Mutating an antibody Fv against the scorpion toxin RjAa16

The target, putative alpha-neurotoxin RjAa16 from Rhopalurus junceus: KEGYPVDWGNCKYECMSDAYCKDLCVDRKAKSGYCYKLNWFCYCEGLPDDSPIKTNGHCRPGGRRK

The starting Fv: VH: QVQLQESGPGLVKPSETLSLTCTVSGGDFDFSSYRWGWIRQPPGKGLEWIGSINRRGLTFYNPSLKSRVTISVDTSKNQFSLKMNSMTAADTAVYYCARGAYEDDDDNPDPVPRYFDYWGQGTLVTVSS VL: QSALTQPPSVSGAPGQRVAISCTGSSAKIGAGTYFHWYQQLPRTAPKLLIYGNDKRPSGVPDRFSGSQSGTSASLVITGLQPEDEADYFCQSWLSNVNLFVFGTGTKVTVL

A model of the two together, with the target as the first chain:
């Protein structure tokens, strides 16, 4: 599957370069990834079906804390 | 609620480096969704975005200033900082730090709205020969 | 030159309606661009007044409203009050170049 990878708060990863997003996406077992230059978030292609991607729900700015 | 406070010298000599720090209190600095920004306003003039940084250290710079600006973050102190090299009289301004937020929803609109929802009180920096 | 142009000043009597335009340069402002507004009271920091074209943060009175059309935006103040005398700035984020731009600013005078 493809989509925007997210952290624990359902927040997308901001980017400035395709290399950063490719590394992020490969670390998540995707085939590829890039920095989408219309919104500047990382987008992954070929992710495992159970990999968390942006879905319904807001990014929670007050999200997880340790 | 979140509060931002600028600190640093109010007087800088020409050709020297401005160094400012913004301290963030009220608990929201941990969130990766914010861009922490620096904006300046010359006396009697409008607002100019200098640059921003997120908590992961990703920087965003105004291209007109990028060659002499460095923004950094210290998440352990809830601080982010501005350094601006080669100051001139034209850089005399009130310098603000501000929290950059965006509206996010299920459909992920493109482009997203990005704005500054909380501002520090500002600090005047005078460049005097 | 700013990508967002505002009239330098507007004025109105107490209780009246004023409108402030924010006109985008067609070369720099794309369709679907969002506009935000800030109020700057004398000798204070800007304060977010309107975001996402037409949304008010908590605590902003409903006499302030915003709208967008094409590459331009408008801030409307109804029931003008003496405390509304301030500078008002529009702002956008230009997604294609990842750049924050502020409008030229408008001074509102209450007569």
């Amino acid at each position: 599957k493809e989509g925007y990878p997210v952290d624990w708060g359902n927040c997308k990863y901001e980017c400035m370069s395709d290399a950063y997003c490719k590394d992020l996406c490969v670390d998540r077992k995707a085939k590829s990834g890039y920095c989408y230059k219309l919104n500047w978030f990382c987008y992954c292609e070929g992710l495992p079906d159970d990999s968390p991607i942006k879905t319904n729900g807001h990014c929670r700015p007050g999200g997880r804390r340790k | 609620q979140v509060q931002l406070q600028e600190s640093g010298p109010g007087l800088v000599k020409p050709s020297e480096t401005l160094s400012l720090t913004c301290t963030v209190s009220g608990g929201d600095f941990d969130f990766s969704s914010y861009r922490w920004g620096w904006i300046r306003q010359p006396p009697g003039k409008g607002l100019e975005w200098i640059g921003s940084i997120n908590r992961r250290g990703l920087t965003f710079y105004n291209p007109s200033l990028k060659s002499r600006v460095t923004i950094s973050v210290d998440t352990s102190k809830n601080q982010f900082s501005l350094k601006m090299n080669s100051m001139t009289a034209a850089d005399t301004a009130v310098y603000y730090c501000a929290r950059g937020a965006y509206e996010d929803d299920d459909d992920n609109p493109d482009p997203v709205p990005r704005y500054f929802d909380y501002w520090g009180q500002g600090t005047l920096v005078t460049v005097s020969s | 030159q700013s990508a967002l142009t505002q009239p330098p000043s507007v004025s109105g009597a107490p209780g009246q309606r004023v409108a402030i335009s924010c006109t985008g340069s067609s070369a720099k402002i794309g369709a679907g661009t969002y506009f935000h507004w800030y109020q700057q009271l004398p000798r204070t920091a800007p304060k977010l007044l309107i975001y996402g074209n037409d949304k008010r943060p908590s605590g902003v009175p409903d006499r302030f409203s915003g709208s967008q059309s094409g590459t331009s935006a408008s801030l409307v103040i109804t029931g003008l009050q003496p405390e509304d005398e301030a500078d008002y700035f529009c702002q956008s984020w230009l997604s294609n170049v990842n750049l924050f731009v502020f409008g030229t600013g408008t001074k509102v005078t209450v007569l």

The site consisted mostly of loops. Target Glu14 lay between two heavy-chain arginines, Lys12 and Lys54 met an aspartate of CDR-H3, and Met16, Trp40, Phe41 and Pro61 offered nonpolar surfaces. Numbering runs sequentially along each chain; antibody residues are marked heavy or light, and all others belong to the target. The structures and outcomes described here are model predictions, unverified by experiment.

1. Light S95A changed a CDR-L3 serine that hydrogen-bonded to the Leu38 backbone and, through its own backbone, to Trp40. The mutation was predicted to be neutral, so the starting design stayed. Alanine kept only the Trp40 bond, suggesting that the hydroxyl contributed little.

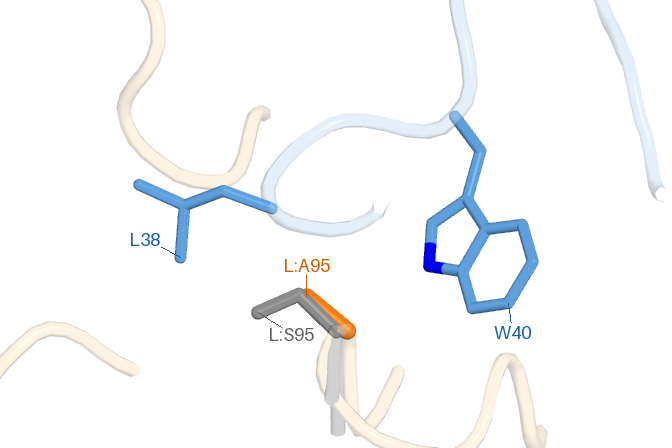
Light S95A near Leu38 and Trp40, with the old side chain gray, the new one orange and target residues blue. The close-ups each come from a single predicted structure, whose polar contacts are dashed; the text counts only contacts that most of the models share.

2. Heavy R114N replaced the CDR-H3 arginine that formed a salt bridge with Glu14. This variant was expected to be a weaker binder and was dropped. It could not be placed reliably on the target, perhaps because asparagine lacks both the reach and the charge of arginine.

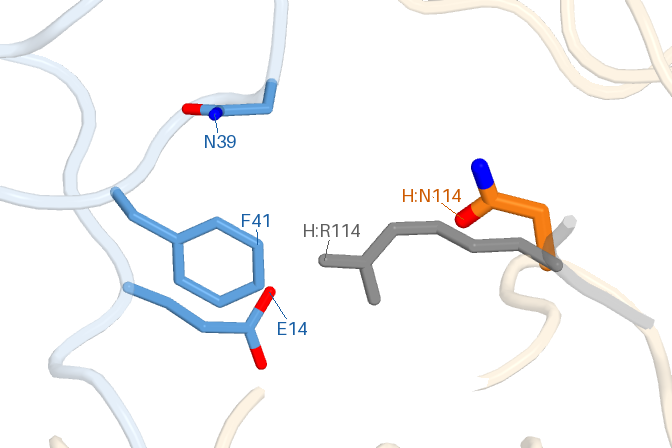
Heavy R114N laid onto the earlier pose, near Glu14, Asn39 and Phe41.

3. Heavy L58F enlarged a CDR-H2 leucine lying against Glu14, Cys15 and Met16. It scored level with the starting design and was not kept. The ring traded Met16 for Tyr20 in the helix, apparently an even exchange, while heavy Asp110 gained a hydrogen bond to Tyr4.

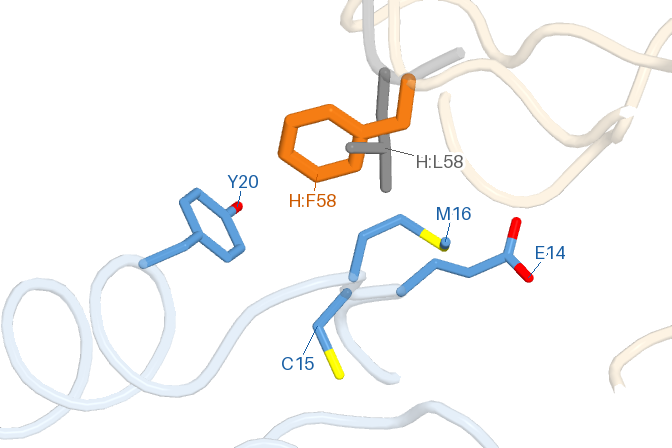
Heavy L58F with Glu14, Cys15, Met16 and Tyr20.

4. Heavy N54L altered a CDR-H2 asparagine that only grazed Glu14. Predicted to be harmless but no improvement, it was set aside. Leucine packed against Glu14 and heavy Arg55 paired with Asp7, but heavy Phe31 left Pro61 and Gly62, and heavy Arg56 left Tyr13. Gains and losses may have cancelled.

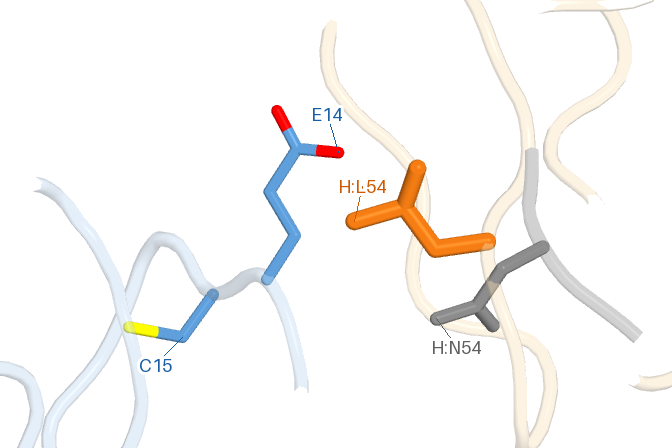
Heavy N54L near Glu14 and Cys15, with the old binder laid onto the new pose.

5. Heavy S33T and D105N came together. The CDR-H1 serine had brushed Cys11, Glu14, Cys59 and Pro61, and the CDR-H3 aspartate had brushed His58. The pair was predicted to be neutral and was not retained. Threonine sat more firmly against both cysteines and Pro61, while asparagine made no lasting contact; their separate effects were unknown.

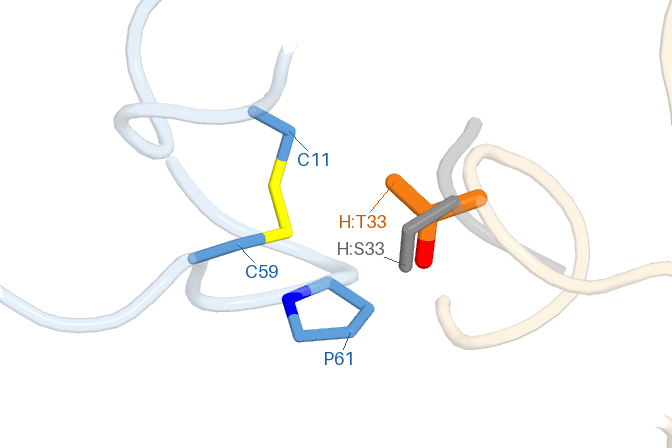
Heavy S33T beside Cys11, Cys59 and Pro61.

6. Heavy R35Y and R114Q replaced both arginines that paired with Glu14, in CDR-H1 and CDR-H3 respectively. The variant scored below the starting design and was discarded. Its binding mode was uncertain. Removing both countercharges of the glutamate was a plausible cause, although the share due to position 35 could not be isolated.

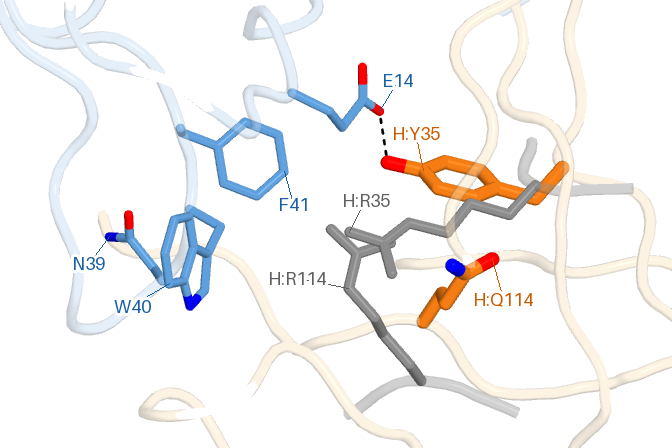
Heavy R35Y and R114Q with Glu14, Asn39, Trp40 and Phe41.

7. Heavy S33A removed the hydroxyl from the serine loosely touching Cys11, Glu14, Cys59 and Pro61. The variant was expected to be a stronger binder and became the best design so far. Alanine merely skimmed Cys59 and Pro61, and heavy Asp110 lost its bond to Asn39, so added contacts were not the explanation. A small nonpolar group may have suited this patch better than an unpaired hydroxyl.

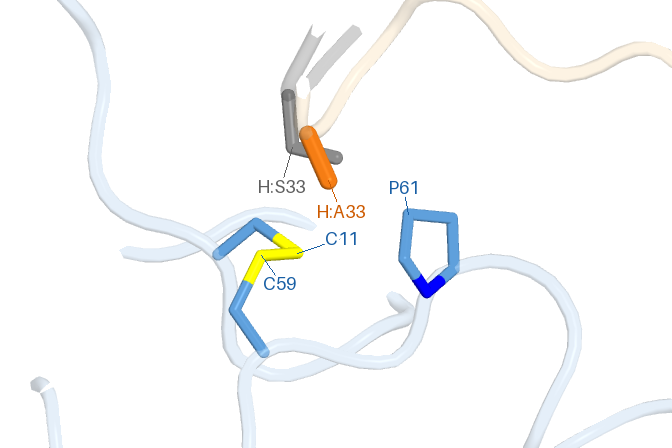
Heavy S33A beside Cys11, Cys59 and Pro61.

8. Heavy Y102V shortened the CDR-H3 tyrosine resting on Phe41. The mutation was predicted to be deleterious and was dropped. Valine still touched Phe41, and heavy Arg114 gained a bond to the Asn39 backbone, but heavy Asp104 lost its bond to the Cys59 backbone. The small branched side chain probably filled the space less well than a ring.

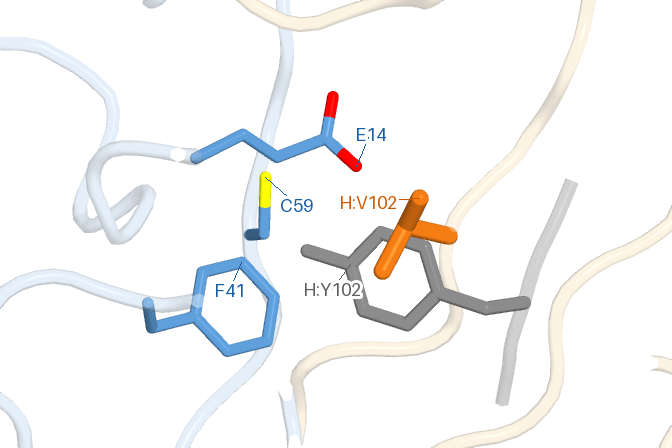
Heavy Y102V with Glu14, Phe41 and Cys59.

9. Heavy S32F put a ring in place of a CDR-H1 serine, by then in only slight contact with Asp7. It scored alongside the best design so far, which stayed. Phenylalanine glanced off Asp7, Cys11, Glu14 and Gly63, seemingly finding no pocket. New contacts from CDR-H3 to His58 and Lys54 brought no net gain.

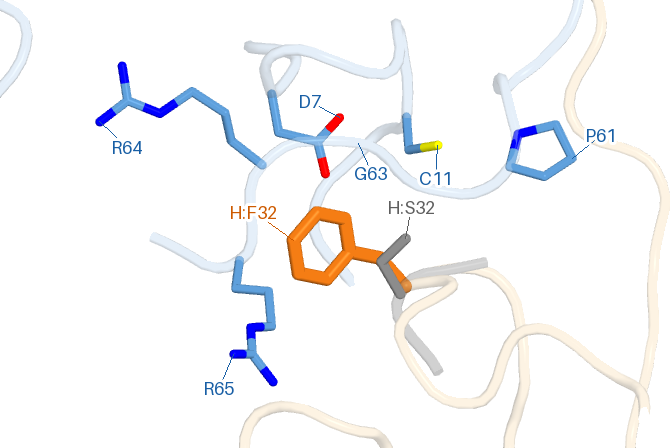
Heavy S32F among Asp7, Cys11, Pro61, Gly63 and Arg65.

10. Heavy Y102L exchanged the tyrosine on Phe41 for a larger aliphatic residue than valine. The change was predicted to be harmful and was not kept. The pose shifted: leucine moved to Pro61, heavy Glu103 took over Phe41, and heavy Asp104 lost side-chain contacts with Cys59. Together with valine, this suggested that hydrophobicity alone could not replace tyrosine's shape or hydroxyl.

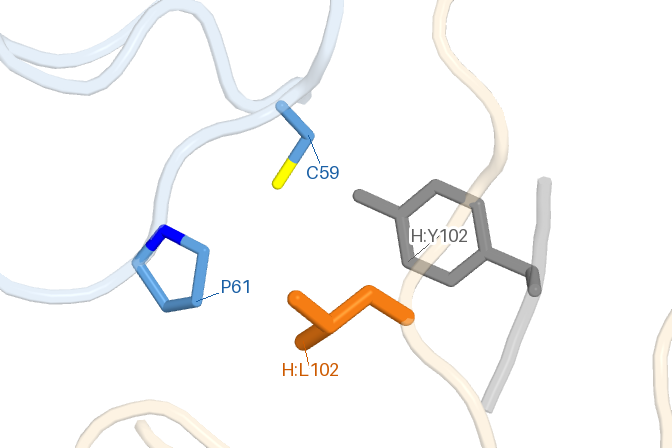
Heavy Y102L near Cys59 and Pro61, with the old binder laid onto the new pose.

11. Heavy P109D replaced a CDR-H3 proline at the fringe of Tyr4, Tyr36 and Asn39. The predicted effect was neutral, and proline stayed. Aspartate hydrogen-bonded to Tyr4, packed against Tyr36 and made a backbone bond to Asn39. These gains may have been offset as light Trp93 left Asn39 and heavy Asp104 lost its bond to Cys59.

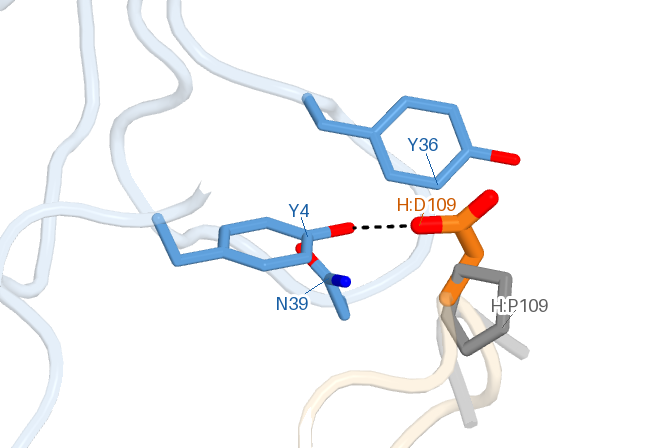
Heavy P109D with Tyr4, Tyr36 and Asn39.

12. Heavy L58F and R114T changed the leucine on Glu14, Cys15 and Met16 along with the arginine paired with Glu14. This variant was expected to be a much weaker binder and was discarded. The model found no dependable arrangement for the complex. Since L58F alone had been neutral in the starting design, losing the arginine was the likelier cause.

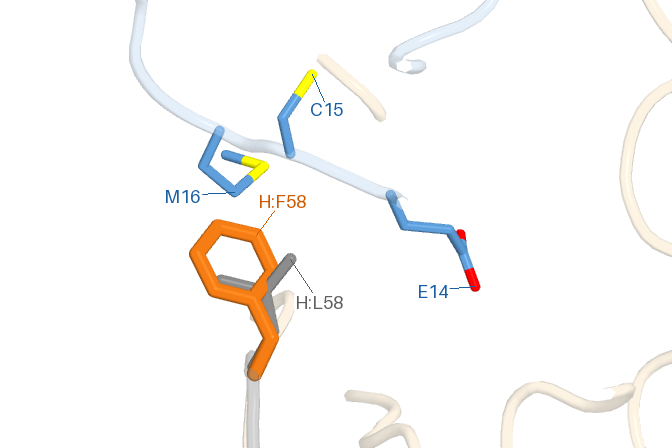
Heavy L58F laid onto the earlier pose, near Glu14, Cys15 and Met16.

13. Heavy F29Y and D106H altered a CDR-H1 phenylalanine with no steady target contact and a CDR-H3 aspartate that touched Asn56 and bonded to the Gly57 backbone. Predicted to be beneficial, both were carried forward. The tyrosine stayed clear of the target, while the histidine's backbone bonded to Lys12. Heavy Asp104 gave up a bond to the Cys59 backbone but engaged Lys12 more closely, and heavy Tyr102 packed against Glu14. A better-seated CDR-H3 may have been responsible, but neither mutation was tested alone.

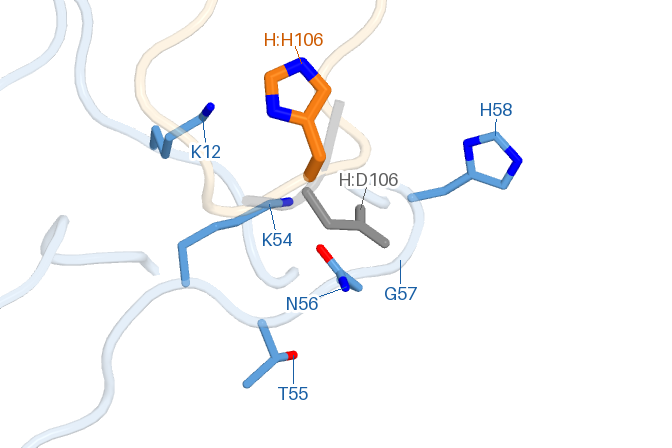
Heavy D106H with Lys12, Lys54, Asn56 and Gly57.

14. Heavy P111G removed a CDR-H3 proline that lay against Leu38. The variant scored below the best design so far and was dropped. Glycine made no persistent contact, and heavy Asp104 lost packing and hydrogen bonds at Lys12 and Lys54. Proline probably both covered the leucine and stiffened the loop.

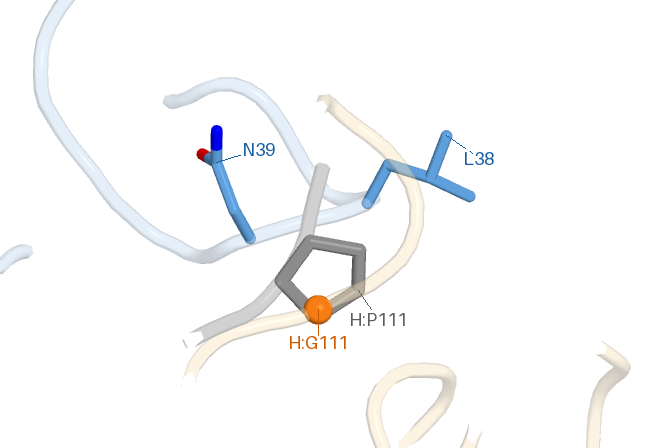
Heavy P111G near Leu38 and Asn39.

15. Heavy D104Q and D107G removed two CDR-H3 acids. The first formed salt bridges with Lys12 and Lys54 and paired backbones with Cys59; the second touched Lys54 and Thr55 and made a backbone bond to Asn56. The combination was predicted to be deleterious and was not kept. Glutamine packed widely, reaching Cys11 and Phe41, but formed no salt bridges, and glycine kept only faint contacts. Lost charge beside the lysines or a looser loop could each have contributed.

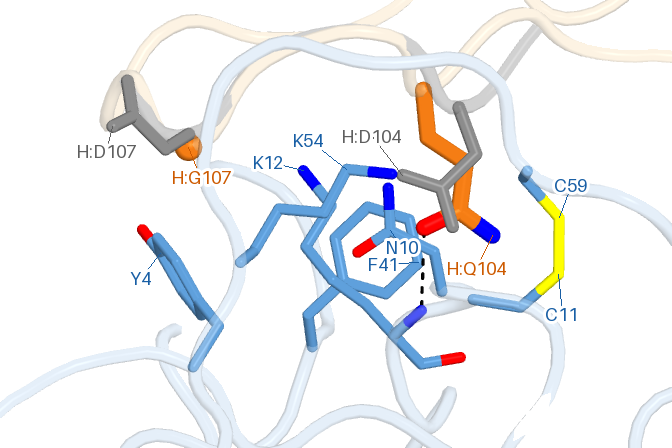
Heavy D104Q and D107G with Cys11, Lys12, Phe41, Lys54 and Cys59.

16. Heavy G100L added a side chain at the base of CDR-H3, where glycine had no regular contact with the target. It was predicted to be helpful and gave the new best design so far. Leucine made no such contact either, so it probably acted indirectly, by bracing the loop. Heavy Arg56 bonded to the Cys11 backbone and formed a salt bridge with Glu14, while heavy Arg114 lost its own. Heavy Tyr102 left Phe41 and hydrogen-bonded to Glu14.

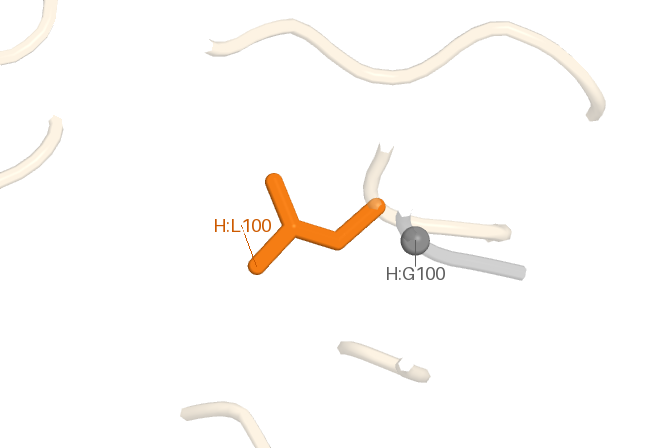
Heavy G100L, with no target residue close enough to be drawn.

17. Heavy S32A changed the serine that now hydrogen-bonded to Arg65. The mutation was predicted to be neutral and was not adopted. Alanine made no stable contact, implying that this bond near the target's C-terminus mattered little.

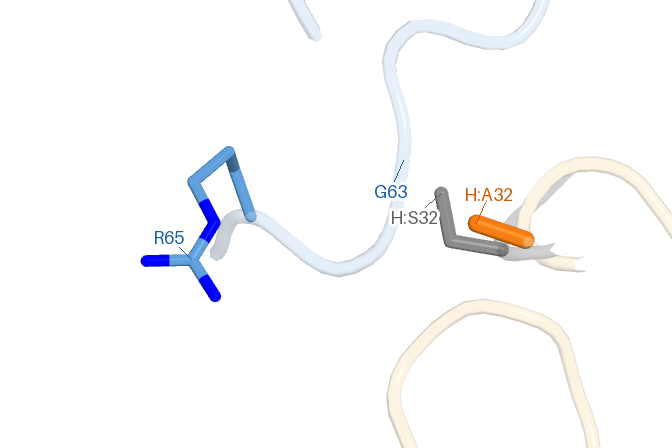
Heavy S32A near Gly63 and Arg65.

The best design overall was variant 16, carrying heavy F29Y, S33A, G100L and D106H. It had a confidently modelled interface and was expected to be a much stronger binder than the starting Fv.

Its sequence: VH: QVQLQESGPGLVKPSETLSLTCTVSGGDYDFSAYRWGWIRQPPGKGLEWIGSINRRGLTFYNPSLKSRVTISVDTSKNQFSLKMNSMTAADTAVYYCARLAYEDDHDNPDPVPRYFDYWGQGTLVTVSS VL: QSALTQPPSVSGAPGQRVAISCTGSSAKIGAGTYFHWYQQLPRTAPKLLIYGNDKRPSGVPDRFSGSQSGTSASLVITGLQPEDEADYFCQSWLSNVNLFVFGTGTKVTVL

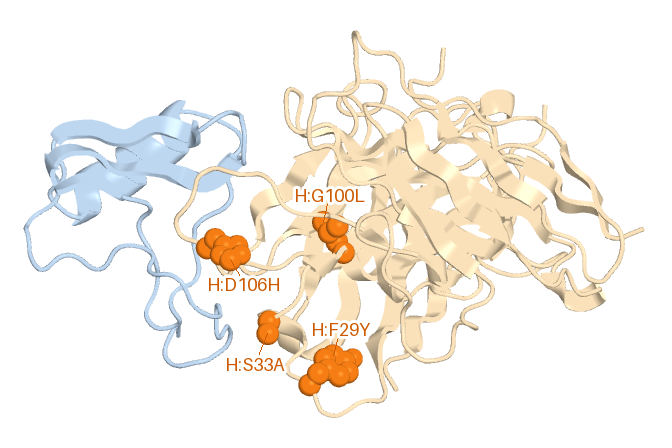
The final complex, with the target pale blue, the binder pale orange and side chains differing from the start as orange spheres.

The predictions favored positive and hydrogen-bonding partners around Glu14, supplied in the end by heavy Arg35, Arg56, Asn54 and Tyr102, and an acid facing Lys12 and Lys54, supplied by heavy Asp104. Nonpolar side chains covered the flanks: heavy Leu58 and Phe60 on Cys15 and Met16, a small heavy Ala33 on Pro61, heavy Pro111 on Leu38, and light Trp93 on Trp40. Leucine was preferred to glycine at heavy 100, probably as support for CDR-H3.

The predictions argued against aliphatic replacements for heavy Tyr102, glycine at heavy 111, and removing the acids at heavy 104 and 107 together. They also favored keeping heavy Arg114: every variant lacking it scored lower, although its final partner was the Asn39 backbone rather than Glu14. The hydroxyls at heavy 32 and light 95 appeared dispensable, and extra contacts alone did not reliably improve predicted binding.